# Minibinder variants against antitoxin YqcF

The target is antitoxin YqcF from Bacillales.

Target sequence: MSVTPEKKQIAKYIADIFGGKASVFNYGDDNNISKIAILQSVDSPCGGEVSYSTIGLSSYDIGLSVEDKPLRIEFVGASPAEYEQFGNIISTCAFNVINSDYSCSPGTIYPNIVKMYYPELNTKHILFVSPFLWDKDLETLHFEDKKVAWLQAIPISDTEFVYAQKHGSEALEDLLEESDVDILDLNRLSVI

Starting binder sequence: MDSEDLSTRELFELAKKENPERFEKYASRKMNSSGGYPGAKFTLEQWIALLNGEIKHGIIIER

This is the structural model for those sequences.
Amino acid sequence: MSVTPEKKQIAKYIADIFGGKASVFNYGDDNNISKIAILQSVDSPCGGEVSYSTIGLSSYDIGLSVEDKPLRIEFVGASPAEYEQFGNIISTCAFNVINSDYSCSPGTIYPNIVKMYYPELNTKHILFVSPFLWDKDLETLHFEDKKVAWLQAIPISDTEFVYAQKHGSEALEDLLEESDVDILDLNRLSVI
Amino acid sequence: MDSEDLSTRELFELAKKENPERFEKYASRKMNSSGGYPGAKFTLEQWIALLNGEIKHGIIIER
Repeated sequence: MSVTPEKKQIAKYIADIFGGKASVFNYGDDNNISKIAILQSVDSPCGGEVSYSTIGLSSYDIGLSVEDKPLRIEFVGASPAEYEQFGNIISTCAFNVINSDYSCSPGTIYPNIVKMYYPELNTKHILFVSPFLWDKDLETLHFEDKKVAWLQAIPISDTEFVYAQKHGSEALEDLLEESDVDILDLNRLSVI
Repeated sequence: MDSEDLSTRELFELAKKENPERFEKYASRKMNSSGGYPGAKFTLEQWIALLNGEIKHGIIIER
């Protein structure tokens, strides 16, 4: 199956999950060598927030397989609308995979990605988790030639990063789930 | 087990179980981050039409 039908299926799928009216931006890297499309849906999951998804990160082989099929990924996330560069953050995460062959799996932390765009904010890094934010569950997409899994990007602070290094990322996820803070807010208080 | 029933975390655990050496090599890769910058904006419908080759004037003209 060609890449174009799969990208269309992915975009329609994630737009339905996010709800509302979606737009797509083509992002370029620093050298304009690589591109990644990012879908954005305003007022998703709630009013005043924006949801983001890569469309086509799953076209890049990451070197993993499940049941003799390539395992591929797409990134999702959301932030309050005032953080207009959250799409840039998601694109930088995608370019780590595309350009730098960097791994990403549940529990992976990409250091300093928030800091790159918002050096004054309390969160600095991106933690990847199994998606949980949207009312409709994000399911693995199964194509003839690959499996596409979803990873949700969560902004985390320095103290949370240190905690995850010491106690494991699942322990941090438990703290985040138990907290009253708005986990989407890039300037939220640390939960530890 | 049919992987259609698996969550993202379960899929990655299965990938690790099936080939621990490959997974450890994957997990040990180092990061080299670059900036990302938005270009052209499309509605979802415009973007799909562009992918299908249905729009010859897919460039958004400033209104």

All structures and binding outcomes here are computed predictions, with no experimental measurements behind them.

## The first and third helices

R9K, in binder helix 1, leaves predicted affinity about level with the starting design, which remains the reference. The arginine forms salt bridges with target E170 and E173. Lysine keeps the bridge to E170 and the packing against target P106, so the bridge to E173 appears dispensable.

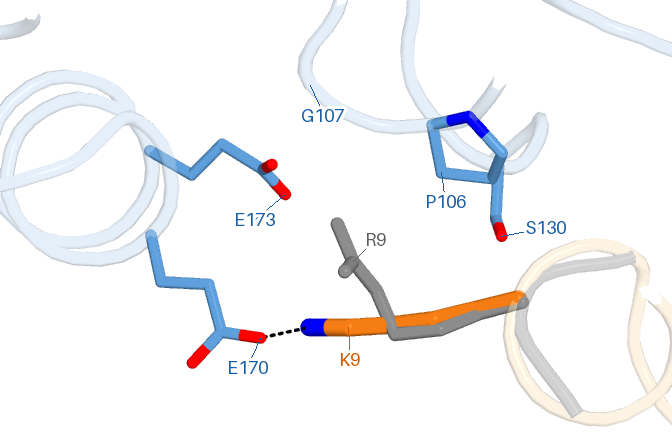
R9K near target P106, E170 and E173, with the old side chain in gray, the new one in orange and target residues in blue. Here and below, any dashes link polar atoms that lie close in one sampled model; the discussion ignores those that don't recur across predictions.

The triple mutant T8Q, K41N and W47L scores below the reference. In the reference, binder T8 sits among target P106, S130 and A149 to L151, while K41 on the binder strand lies against target S23 and F25. W47 in binder helix 3 covers target A11, V24, A37 and I55. None of the replacements can be placed reliably. Leucine may underfill the hydrophobic tryptophan site, but its effect cannot be separated from the others.

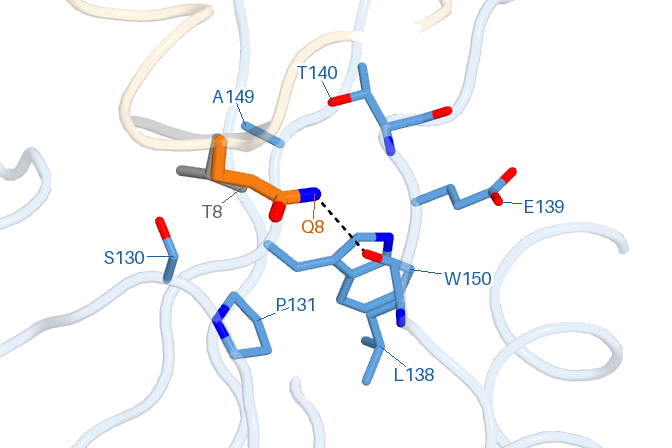
T8Q near target S130, P131, A149 and W150.

## The pairing strand and the patch around target L64

Y37F, on the binder strand, makes little difference to predicted affinity and is not kept. The tyrosine pairs through its backbone with target G28 and hydrogen-bonds to target D30. Its hydroxyl seems unnecessary, although the position of the phenylalanine is uncertain.

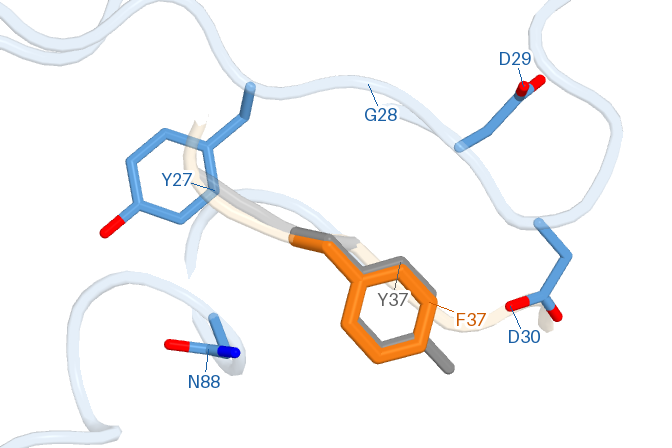
Y37F near target Y27, G28 and D30.

With G39T, further along the strand, predicted affinity is far higher, and this mutant becomes the reference. Threonine retains glycine's backbone pairing with target N26 and adds a side-chain hydrogen bond to that residue's backbone. As a β-branched residue, it also favors an extended conformation and may steady a strand that glycine leaves flexible. Elsewhere, binder I61 gains packing against target F25 and binder R63 a salt bridge with target D30, while binder Y37 loses its bond to D30.

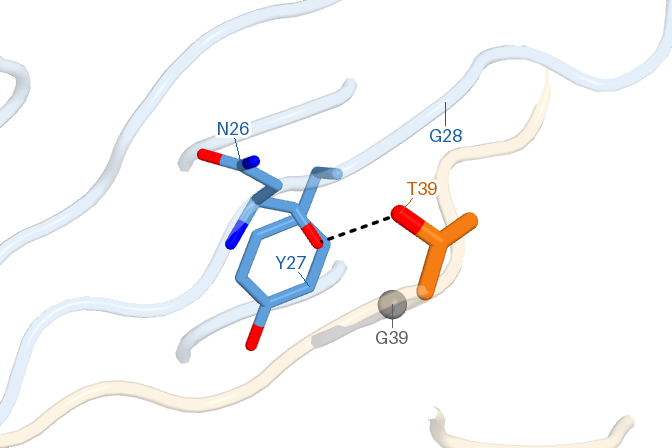
G39T near target N26, Y27 and G28.

The G36P mutant is expected to be a far weaker binder and is dropped. At the start of the binder strand, the glycine backbone hydrogen-bonds to target N88, T92 and Y117. Proline has no dependable modelled position. Its ring restricts the backbone and removes the amide hydrogen, and either change could disrupt this close polar fit.

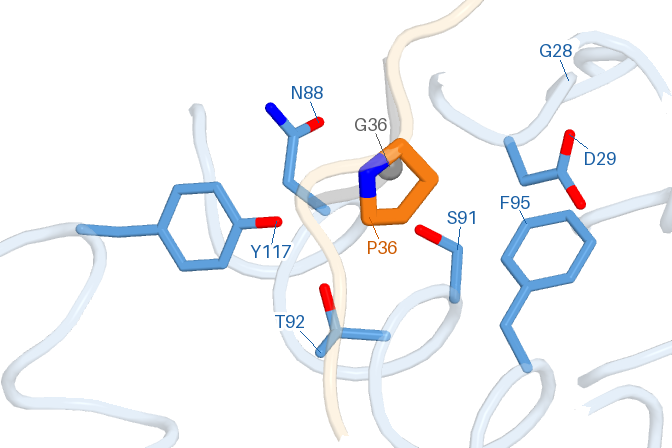
G36P near target N88, T92 and Y117.

Together, L11Y and F12M in helix 1 and Y26H in helix 2 lower predicted affinity, so the reference stands. Tyrosine keeps leucine's contacts with target V66, L71 and T140 and adds K147. Methionine remains against target L64, L71 and P106 and reaches I73, but loses phenylalanine's contacts with A149 and L151. Histidine exchanges target I62 and D101 for L64. Poorer coverage of this largely hydrophobic surface is a plausible cause, though no single mutation can be blamed.

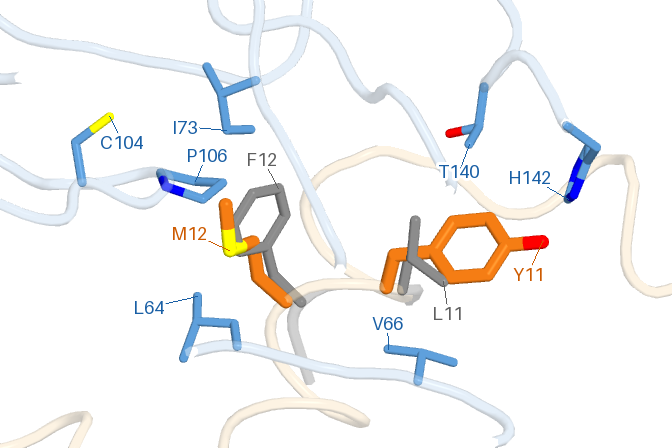
F12M and L11Y near target L64, V66, I73, P106 and T140.

Back on the strand, Y37H scores below the reference and is not retained. Histidine preserves the pairing with target G28 and adds hydrogen bonds to the G28 backbone and target D30. In the adjoining binder loop, however, S34 loses its backbone bond to target T92, and G35 loses one to D30. The new bonds may come at the expense of the loop's fit.

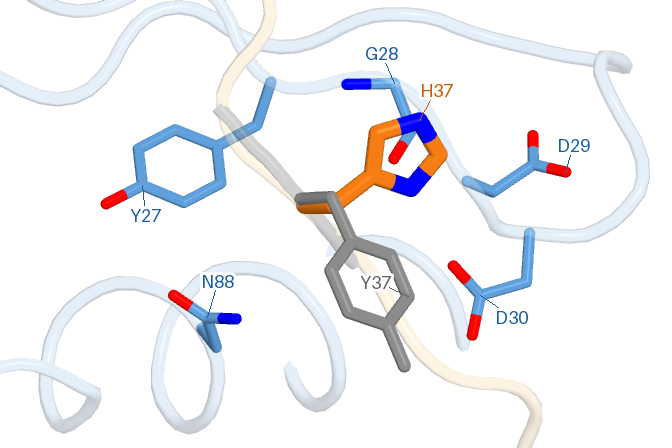
Y37H near target G28, D29 and D30.

Predicted affinity is far lower for F42T, at the other end of the strand, and the reference is unchanged. Backbone pairing with target V24 persists, and threonine even adds a hydrogen bond there, so the local contacts do not explain the drop. The aromatic ring may support the binder's own fold. Binder E18 also comes close to the like-charged target E67, which could contribute.

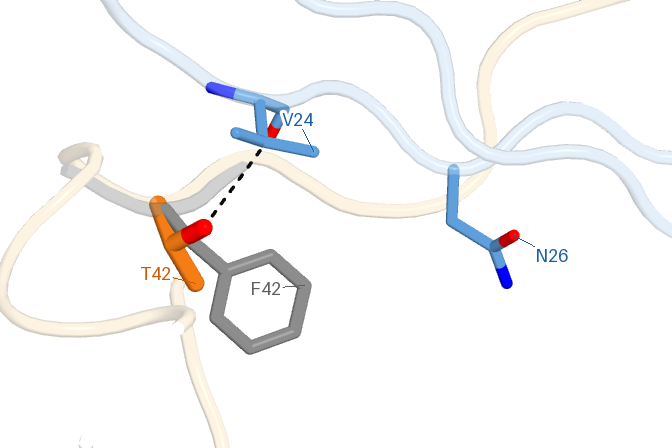
F42T near target V24 and N26.

## The central loop, the strand and the flanking helices

G35R, in the loop before the strand, raises predicted affinity and joins G39T in the reference. Glycine contacts only target D30. Arginine keeps the backbone pairing with D30, lies against target M116 and Y117, and hydrogen-bonds to the M116 backbone. Its long side chain probably helps by reaching surface that glycine cannot. Binder helix 1 contacts also shift, with A15 and K16 now meeting target L64.

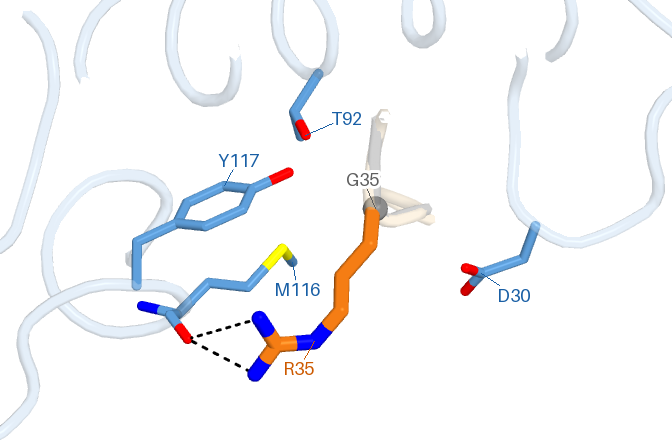
G35R near target D30, M116 and Y117.

The helix 2 mutant F23Y is expected to be a weaker binder and does not replace the reference. Both rings rest on target L64, and the added hydroxyl bonds to target S105. Meanwhile, binder F12 loses target A149 and L151, and binder A15 loses L64. Accommodating the hydroxyl may disturb helix 1 packing, even though binder T8 gains contacts.

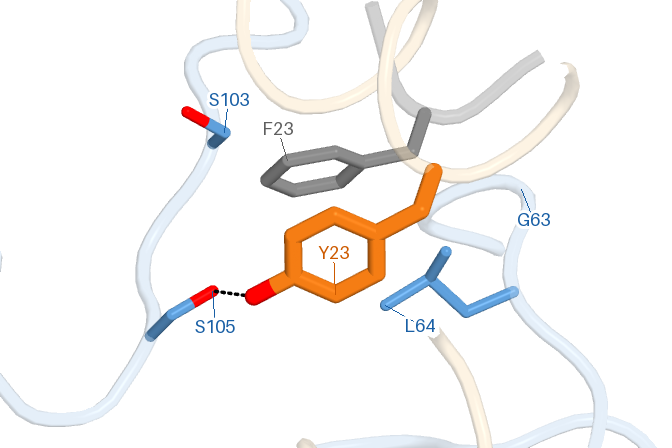
F23Y near target L64, S103 and S105.

R9Q scores about level with the reference, which keeps its arginine. Glutamine gives up the salt bridges to target E170 and E173 and only grazes that region. Taken with R9K, this suggests that positive charge here contributes little net benefit.

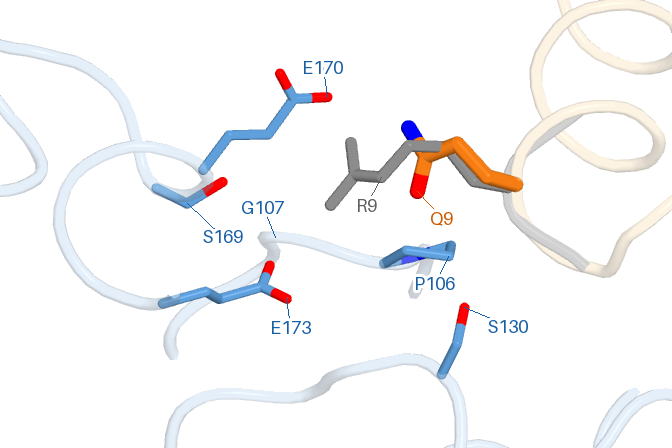
R9Q near target P106, S130, E170 and E173.

Predicted affinity is essentially unchanged by Y37W, and tyrosine stays. Tryptophan maintains the backbone pairing with target G28 and replaces packing against target D30 with a hydrogen bond. Across the variants at this position, a large or hydrophobic ring seems acceptable, while a bond to D30 brings no evident advantage.

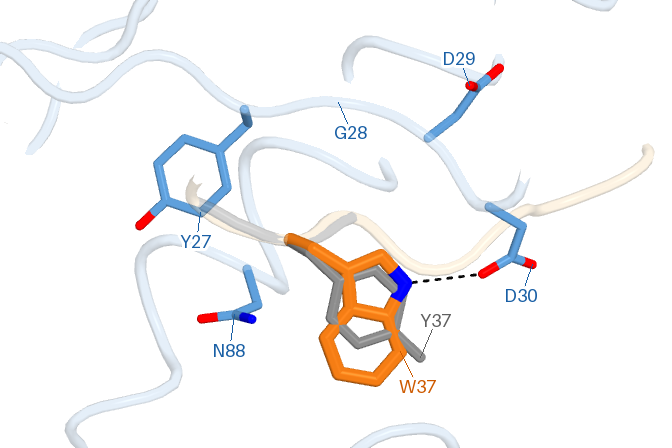
Y37W near target Y27, G28 and D30.

The mutant combining T8L, F23Y and L50Y is expected to be a stronger binder, and all three mutations enter the reference. In helix 1, leucine keeps threonine's contact with target S130 and adds the nonpolar ring of target P106. Binder Y23 rests on target L64, this time without a bond to S105. In helix 3, Y50 only brushes target N26, where leucine has no lasting target contact. Because F23Y alone is unfavorable, the gain plausibly arises from T8L, L50Y or an interplay among the three.

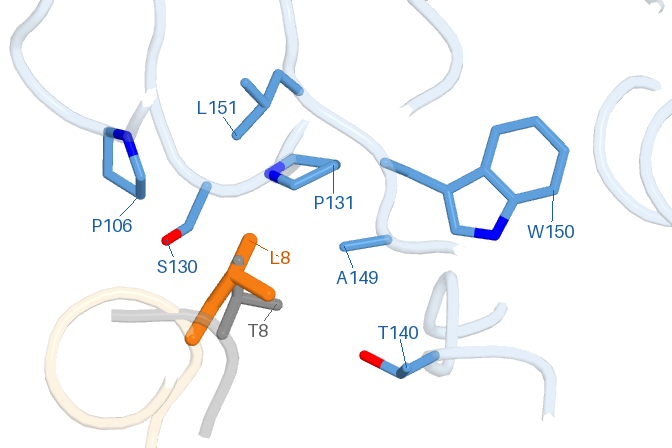
T8L near target P106, S130, A149 and W150.

E4T, S34Y and R35L together score on a par with the reference and are not carried forward. Near the binder's N-terminus, threonine loses glutamate's contact with target H142. In the central loop, tyrosine adds packing against target F95, N96 and N99 and a hydrogen bond to S100. Leucine still covers target M116 and Y117 but lacks arginine's bond to the M116 backbone. Gains and losses may cancel, or each may be small.

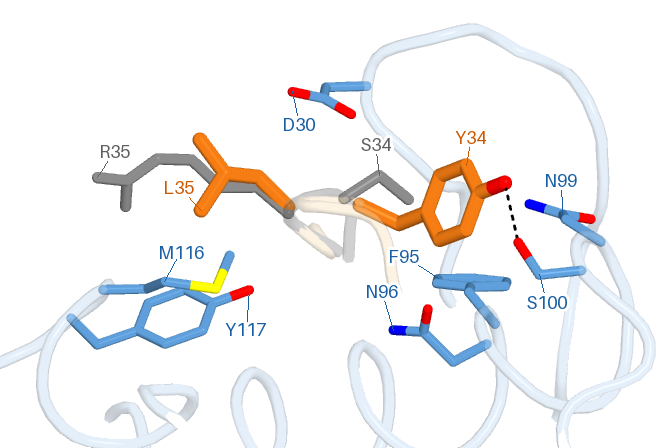
S34Y and R35L near target F95, N96, S100, M116 and Y117.

Combining L8I, Y26F and W47Y also leaves predicted affinity about the same, and the reference is retained. Isoleucine touches target P131 instead of P106 and S130. Phenylalanine preserves tyrosine's contacts with target D61, I62, G63 and D101. Binder Y47 covers the same hydrophobic site as tryptophan but loses target K7, which binder L51 now touches. Keeping aromatic rings at binder positions 26 and 47 may explain the tolerance.

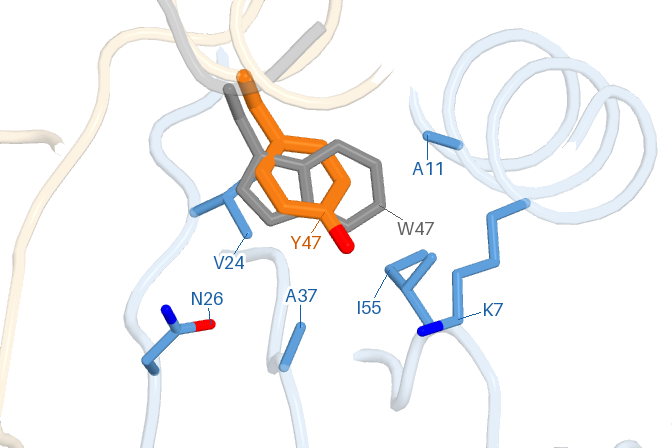
W47Y near target K7, A11, V24, A37 and I55.

## The whole interface

The best design carries T8L, F23Y, G35R, G39T and L50Y, and its predicted affinity is far higher than that of the starting design.

Final binder sequence: MDSEDLSLRELFELAKKENPERYEKYASRKMNSSRGYPTAKFTLEQWIAYLNGEIKHGIIIER

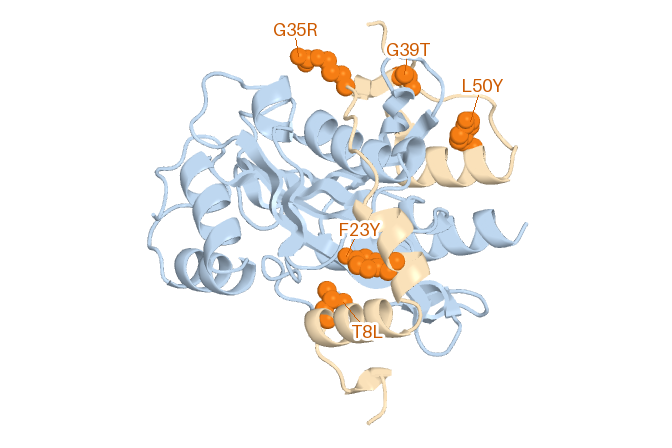
The final complex, with the target in pale blue, the binder in pale orange and side chains that differ from the start as orange spheres.

The predictions favor a binder whose residues 35 to 42 pair with the target backbone between V24 and D30. The largest effects lie here, supporting threonine over glycine at binder position 39, glycine over proline at 36 and phenylalanine over threonine at 42. Position 37 accepts tyrosine, phenylalanine or tryptophan but fares worse with histidine. At 35, a side chain that reaches target M116 and Y117, as arginine does, is preferred to glycine.

Around the strand, the favored designs cover hydrophobic patches. Binder L8, L11 and F12 lie across target L64, V66, L71 and P106, a ring at binder position 26 meets target I62, and a large aromatic at binder position 47 covers target A11, V24, A37 and I55. These preferences rest on combined mutations and are less certain. Charge at binder position 9 appears optional, and tyrosine at 23 is unfavorable on its own despite appearing in the final design. The predictions also argue against adding a hydrogen bond where it costs existing packing or backbone contacts.